Refining a minibinder against a peptidase A2 domain-containing protein

The target was a peptidase A2 domain-containing protein from Methanosarcinales.

Target sequence: MGVVYRPIVKVGLIDANGDLFELSMLVDSGADISIFSKRIGDIMWVDVEQGDEKIFRGIVGELIAYVHSIQMLINGRKVETRVAFAISEVPNLLGRLDVFDVFEICFTKGEDFCFSD

Starting binder sequence: MKYVRIEVLVDDESLIEEMKDRVYEALEGYDYDELFFKISGRTVLVGFRGDDNIPVDEVIRIVERYGRVLRVKVEDEPPN

Folding the sequences together gives this model.
């Protein structure tokens, strides 16, 4: 049995009313785009199905989500980020699109990681 | 799995960062897959999801140090 490392970061999301929504997200460098569970979209009052439909196909089936552009706040920087809101309850994952191009994501031994410009 | 939501009216906006720090500390070492804070003025919604041993009562006691708890919801959920 091996050790599983889970890089989790604090990410700010800014809703249309300007309210701050801070969320712990699992960093997934294998994910092309960040994805949020249905409950996160509901809490942020996102009109989820008005976004561009994206279907993620995996071993156990399909995940339907909708792409929106939102403002993220990471390390004190606001970044316009394209993300997917699922219509089901799934883990919240921080992916590459509009994130890895803005920040250098590094992993150190153990569970530590960092953002750098 | 448990999904917990706690709505708290924090005594002052300046206390919110300290409150968040204490909640993160209380959850350290537990296996959770969701943790968020929605902040609207002095009103904060604390949400988290984790296995059945996640320390719900401790988190409630923490947020009570910083304000008045308005609502607590605890729901059982299947694994992802």
């Amino acid at each position: 049995m091996g050790v599983v490392y889970r890089p989790i970061v604090k990410v700010g999301l800014i809703d249309a009313n300007g309210d701050l929504f801070e969320l712990s997200m699992l960093v997934d460098s294998g994910a092309d785009i960040s994805i949020f569970s249905k409950r996160i979209g509901d809490i942020m009052w996102v009109d989820v199905e008005q976004g561009d439909e994206k279907i993620f196909r995996g071993i156990v089936g399909e995940l339907i989500a909708y792409v929106h552009s939102i403002q993220m706040l990471i390390n004190g920087r606001k970044v316009e980020t394209r993300v997917a809101f699922a219509i089901s309850e799934v883990p919240n994952l921080l992916g590459r699109l509009d994130v890895f191009d803005v920040f250098e994501i590094c992993f150190t031994k153990g569970e530590d990681f960092c953002f750098s410009d | 799995m448990k999904y917990v939501r706690i709505e708290v009216l924090v005594d002052d906006e300046s206390l919110i960062e300290e409150m968040k720090d204490r909640v993160y500390e209380a959850l350290e070492g537990y296996d959770y897959d969701e943790l968020f804070f929605k902040i609207s003025g002095r009103t904060v919604l604390v949400g988290f999801r984790g296995d059945d041993n996640i320390p719900v009562d401790e988190v409630i006691r923490i947020v009570e140090r910083y304000g008045r708890v308005l609502r607590v919801k605890v729901e059982d959920e299947p694994p992802n």

All structures and binding effects described here were predicted by computer, and none was measured in a laboratory.

The first candidate, F37->M + I39->S, ranked worse than the starting design. Both positions lay on the binder's second strand, where their backbones hydrogen bonded to those of target E22 and L20, respectively. These bonds survived, but binder E17 now sat near the like-charged target E22. That repulsion or the loss of hydrophobic bulk may have contributed. The starting sequence remained the working design, to be replaced only by a candidate that ranked better.

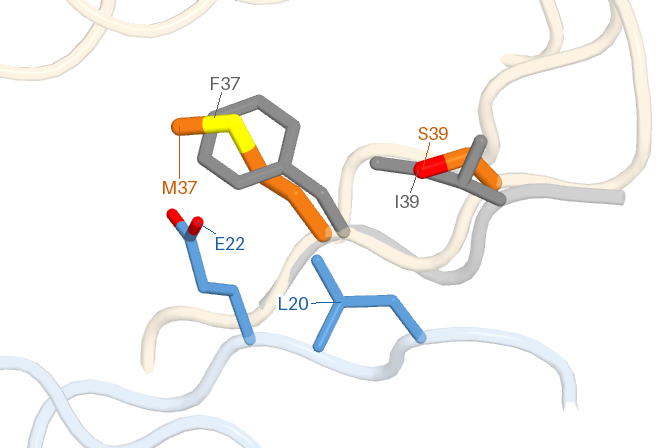
F37->M + I39->S beside target L20 and E22, with old side chains in gray, new ones in orange and target residues in blue. Here and below, any dashes link polar atoms that lie close in one sampled model; a bond that most other predictions lack is treated as absent in the text.

Y3->F + D31->I left computed binding about the same. On the binder's first strand, phenylalanine rested against target R39 just as tyrosine had, suggesting that the hydroxyl added little. Loop position 31 had no lasting contact with the target before or after.

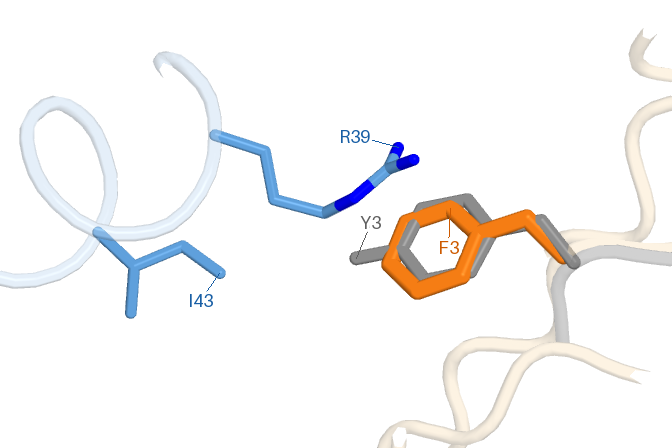
Y3->F with target R39 and I43.

K38->R + D51->E was predicted to impair binding. Binder K38, on the second strand, had lain against target F21 and hydrogen bonded to the backbone of target I43, while loop residue D51 had no regular partner on the target. The candidate could not be placed reliably, so its contacts offered no explanation, and neither swap could be blamed alone.

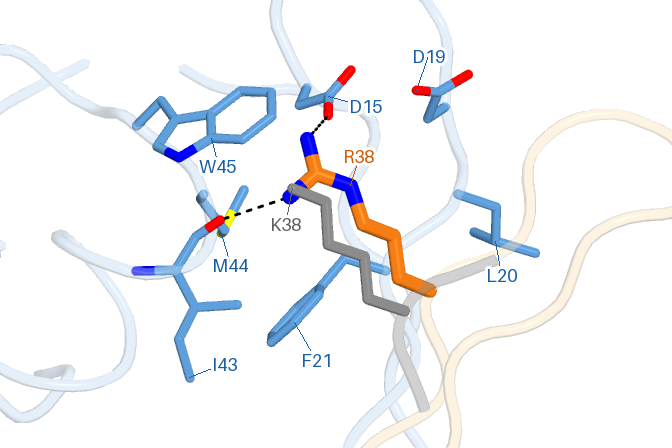
K38->R with nearby target residues, including D15, F21, I43 and W45.

With K20->A, computed binding went down. The lysine had reached from the binder's first helix to press against target E22 and form a salt bridge with it. No dependable bound structure emerged for the candidate, but alanine has neither the reach nor the charge for that pairing, which probably explained the loss.

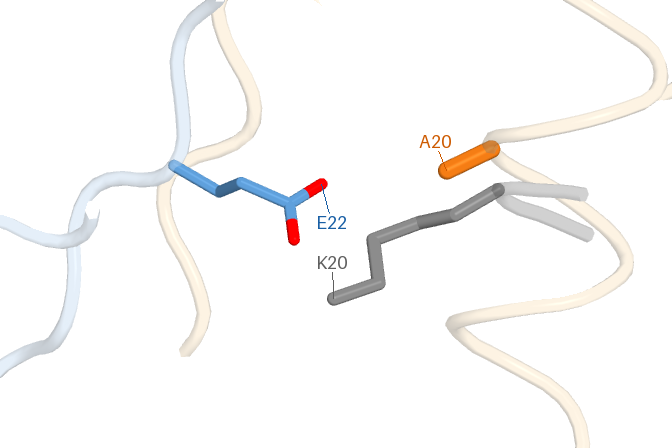
K20->A beside target E22.

Y24->R + D33->A ranked worse. Binder Y24, on the first helix, had leaned on target K10, whereas D33 on the second strand had no stable contact. Replacing an aromatic ring with a positive charge beside a lysine could be unfavorable, though the new binding arrangement was too uncertain to confirm this.

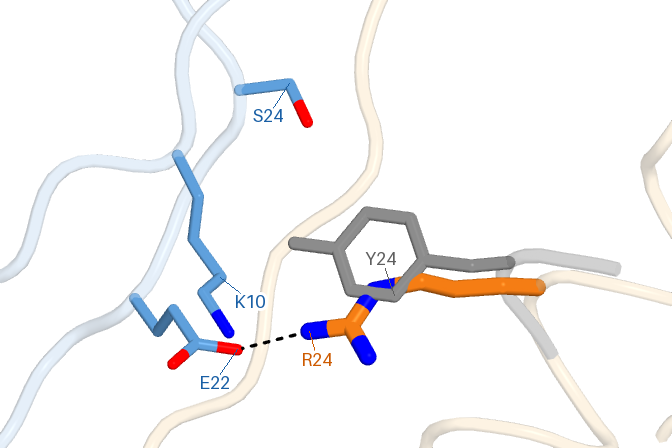
Y24->R with target K10, E22 and S24.

F36->W + R68->K was predicted to improve binding and became the working design. On the second strand, binder F36 had sat against a hydrophobic patch formed by target F21, L23 and I43, and tryptophan kept the same partners. Position 68, on the fourth strand, did not engage the target with either residue. The larger ring plausibly covered the patch more fully, although the swaps were not tested separately.

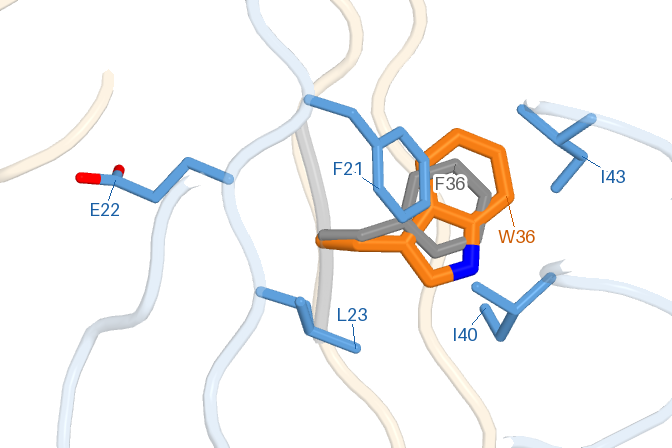
F36->W with target F21, E22, L23, I40 and I43.

D31->L made no appreciable difference to the ranking and was not kept. Neither aspartate nor leucine held a contact with the target from this binder loop, so the added hydrophobic surface apparently found nothing to bury itself against.

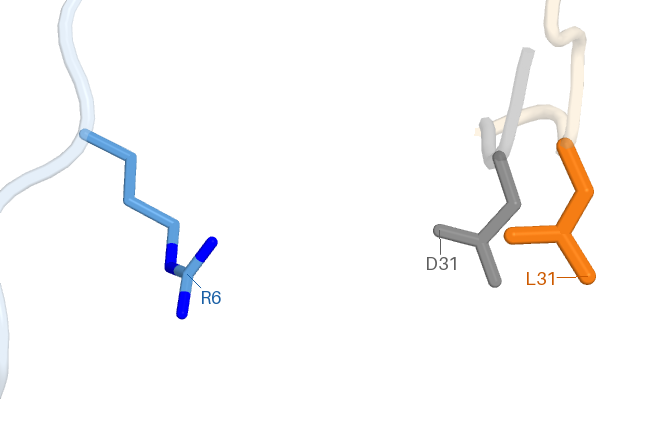
D31->L with target R6.

Computed binding fell with E34->Q + F37->L, both on the second strand. Binder E34 had formed a salt bridge with target R39. Glutamine still touched that arginine and gained a hydrogen bond to target S37, but lost the charge pairing. Binder L37 kept the backbone bond to target E22, and binder Y24 also picked up a hydrogen bond to E22. The new bonds seemingly did not make up for losing the salt bridge, the aromatic ring or both.

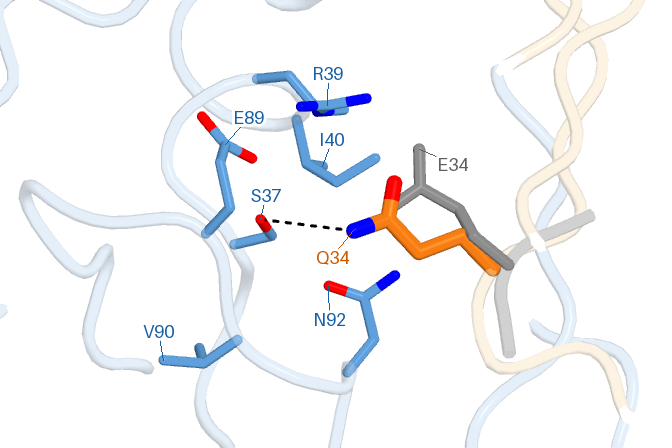
E34->Q with target residues including S37, R39, I40 and N92.

The candidate F37->Y + I39->R ranked worse than the working design. The strand's backbone bonds held, and the new tyrosine also lay against target E22. Elsewhere, however, binder Y24 lost its contact with target K10, and binder E17 came near the negative charge of target E22. This suggested that a local gain on the strand had come at the expense of the helix's fit.

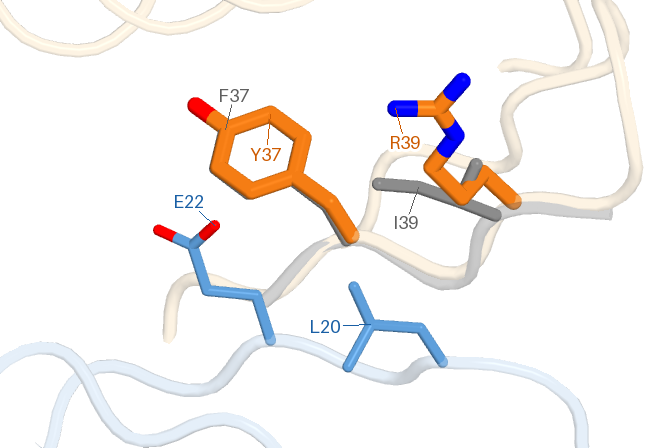
F37->Y + I39->R beside target L20 and E22.

Y24->L + F37->N was predicted to impair binding severely. Beforehand, binder Y24 had contacted target K10, and the backbone of binder F37 had paired with target E22. Afterward, no trustworthy complex was obtained. Removing both aromatic rings may have undermined the way helix and strand met the target, but their separate roles could not be resolved.

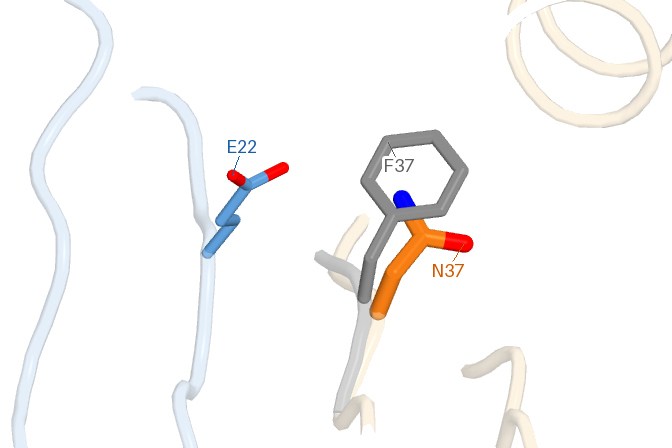
F37->N beside target E22.

K38->R on its own ranked far better and was carried forward. The lysine had formed a salt bridge with target D15, touched F21 and hydrogen bonded to the backbone of I43. Arginine gave up the salt bridge but kept the other interactions, and it also packed against target I43 and W45. Its broad, flat guanidinium group probably suited these aromatic and aliphatic neighbors while still donating a hydrogen bond. The same swap had ranked worse when paired with D51->E, before F36->W + R68->K was adopted, so either the companion swap or the earlier background may have masked its value.

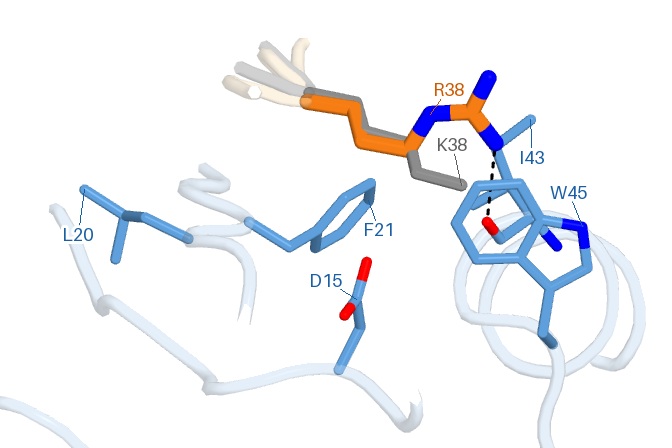
K38->R with target D15, L20, F21, I43 and W45.

F37->L + L45->W lowered computed binding. Binder position 37 again retained its backbone bond to target E22. On the third strand, binder L45 had only grazed target I43, and the bulkier tryptophan made no persistent contact. A salt bridge between binder D21 and target K10 also disappeared, a possible cause that could not be assigned to either swap.

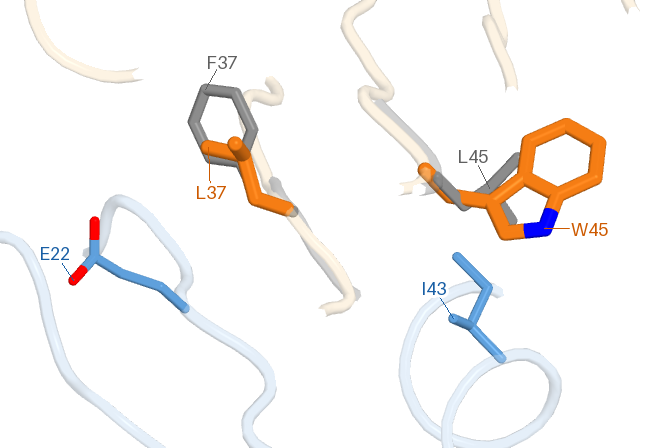
F37->L + L45->W with target E22 and I43.

With A26->L + V44->I, computed binding went up, and both swaps entered the working design. Neither position 26 on the first helix nor position 44 on the third strand had a sustained target contact, before or after. Binder E34 did gain packing against target I40. The larger side chains may have adjusted the binder's own fold, but the contacts gave no direct explanation.

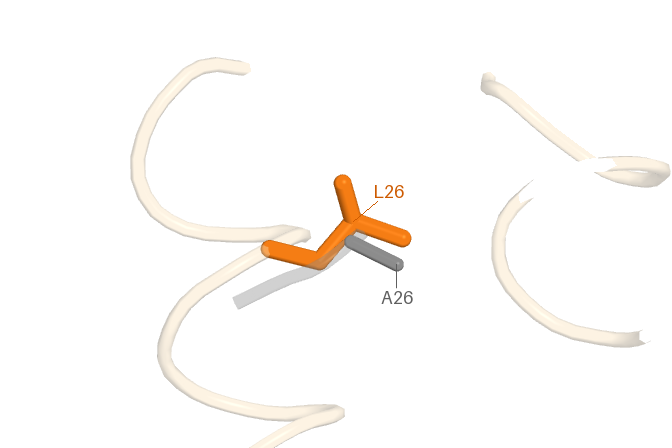
A26->L, with no target residue close enough to be drawn.

P78->E ranked about level with the working design and was set aside. This loop position near the binder's C-terminus formed no steady interaction with the target as either proline or glutamate, consistent with the neutral result.

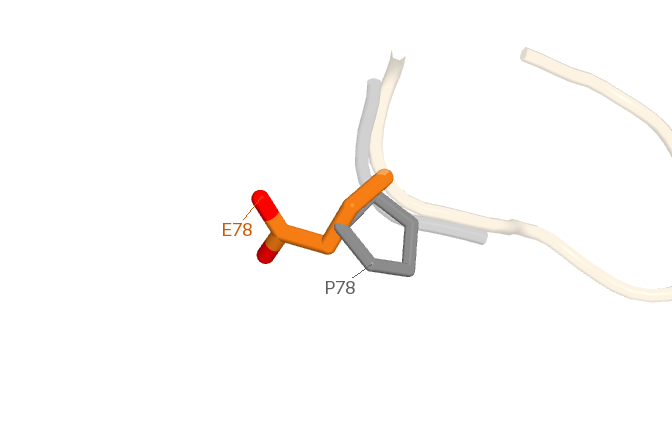
P78->E, with no target residue near enough to show.

I39->W sent computed binding sharply down. Binder I39 had both paired with the backbone of target L20 and packed against that residue. Tryptophan preserved this and spread onto target F21 and E22, but the neighboring binder R38 lost its packing against target I43. The large ring may have displaced a more valuable interaction, a reminder that touching more of the target need not make a better design.

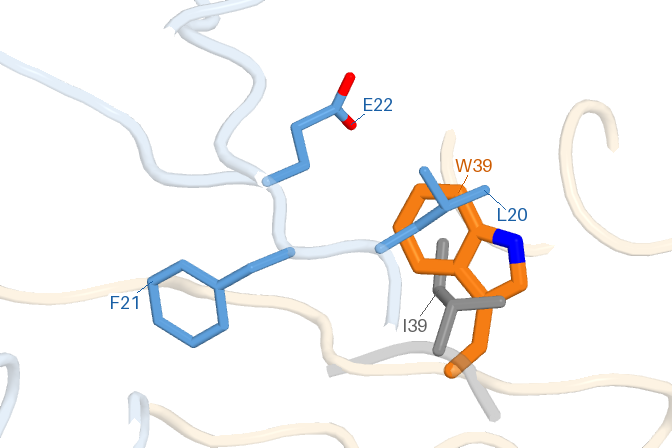
I39->W with target L20, F21 and E22.

Y24->E + F37->R ranked far worse. In the working design, binder Y24 rested on target K10 and hydrogen bonded to target E22, whose backbone paired with binder F37. The candidate's position on the target was uncertain. Although the new charges might have seemed complementary to K10 and E22, they apparently could not stand in for the pair of aromatic side chains.

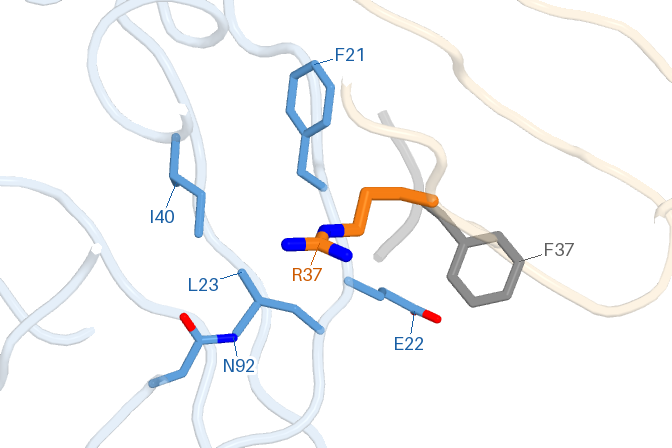
F37->R with target F21, E22, L23, I40 and N92.

L35->I + W36->V was predicted to impair binding greatly. On the second strand, binder L35 had made a backbone hydrogen bond with target S24, while W36 covered target F21, L23, I40 and I43. No reliable complex was modelled for the candidate. Uncovering the hydrophobic patch was a likely cause, though this pair alone could not establish it.

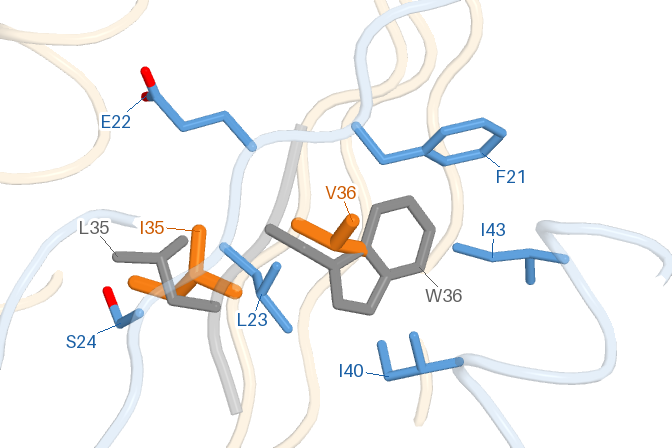
L35->I + W36->V with target residues including F21, L23, S24, I40 and I43.

W36->V alone also ranked far worse, showing that this swap was enough for a large predicted loss. Valine reached only target F21, giving up L23, I40 and I43. The effects spread along the strand: binder L35 lost its backbone bond to target S24, and binder R38 lost both its hydrogen bond and its packing with target I43. Binder E34 gained a hydrogen bond to target S37 but approached the like-charged target E89, as binder E17 did target E22. The tryptophan therefore appeared to seat the whole strand as well as cover the patch.

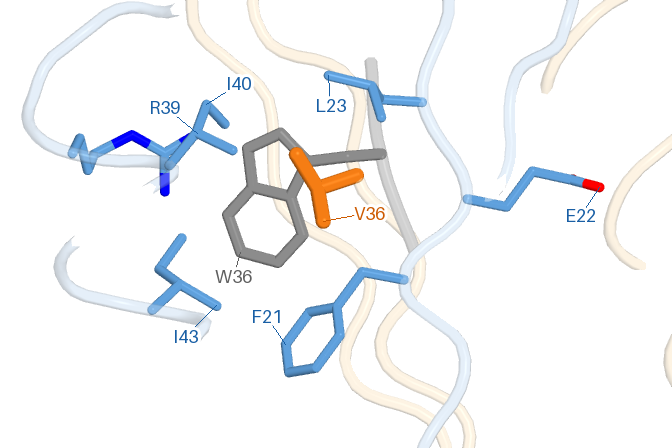
W36->V with target F21, E22, L23, R39, I40 and I43.

The best design overall carried A26->L + F36->W + K38->R + V44->I + R68->K. It ranked far better than the start, and its interface was predicted with confidence.

Final binder sequence: MKYVRIEVLVDDESLIEEMKDRVYELLEGYDYDELWFRISGRTILVGFRGDDNIPVDEVIRIVERYGKVLRVKVEDEPPN

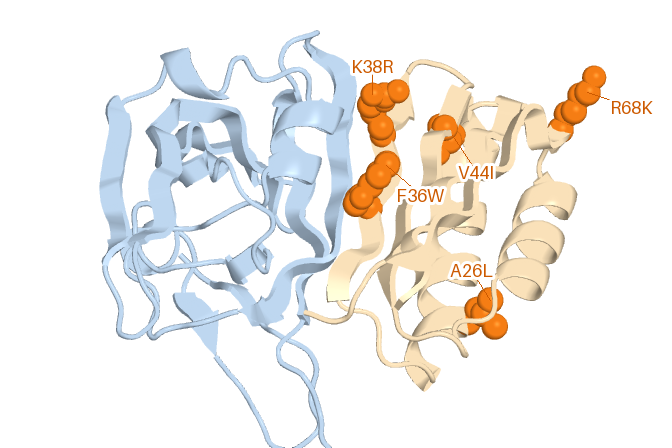
The final complex, with the target in pale blue, the binder in pale orange and side chains that differ from the start as orange spheres.

For this target, the predictions favored a binder strand whose backbone at positions 35, 37 and 39 paired with target S24, E22 and L20. The side chains in between appeared to anchor it. Position 36 did best with a large aromatic, tryptophan, over target F21, L23, I40 and I43. Position 38 did best with arginine, lying against target F21, I43 and W45 and hydrogen bonding to the I43 backbone. Binder F37 and I39 were best left alone, since every candidate that changed either ranked worse, although F37 was never swapped by itself.

Around that strand, the favored design matched charges, with binder K20 facing target E22, binder D21 facing target K10, and binder E34 and E77 facing target R39. It also kept a tyrosine at binder position 24 to contact target K10 and E22. The predictions argued against a small side chain at 36, a very bulky one at 39, the loss of the salt bridge at 20 and probably that at 34, and changes that brought binder acids near target E22 or E89. Swaps at loop positions 31 and 78 offered no predicted gain.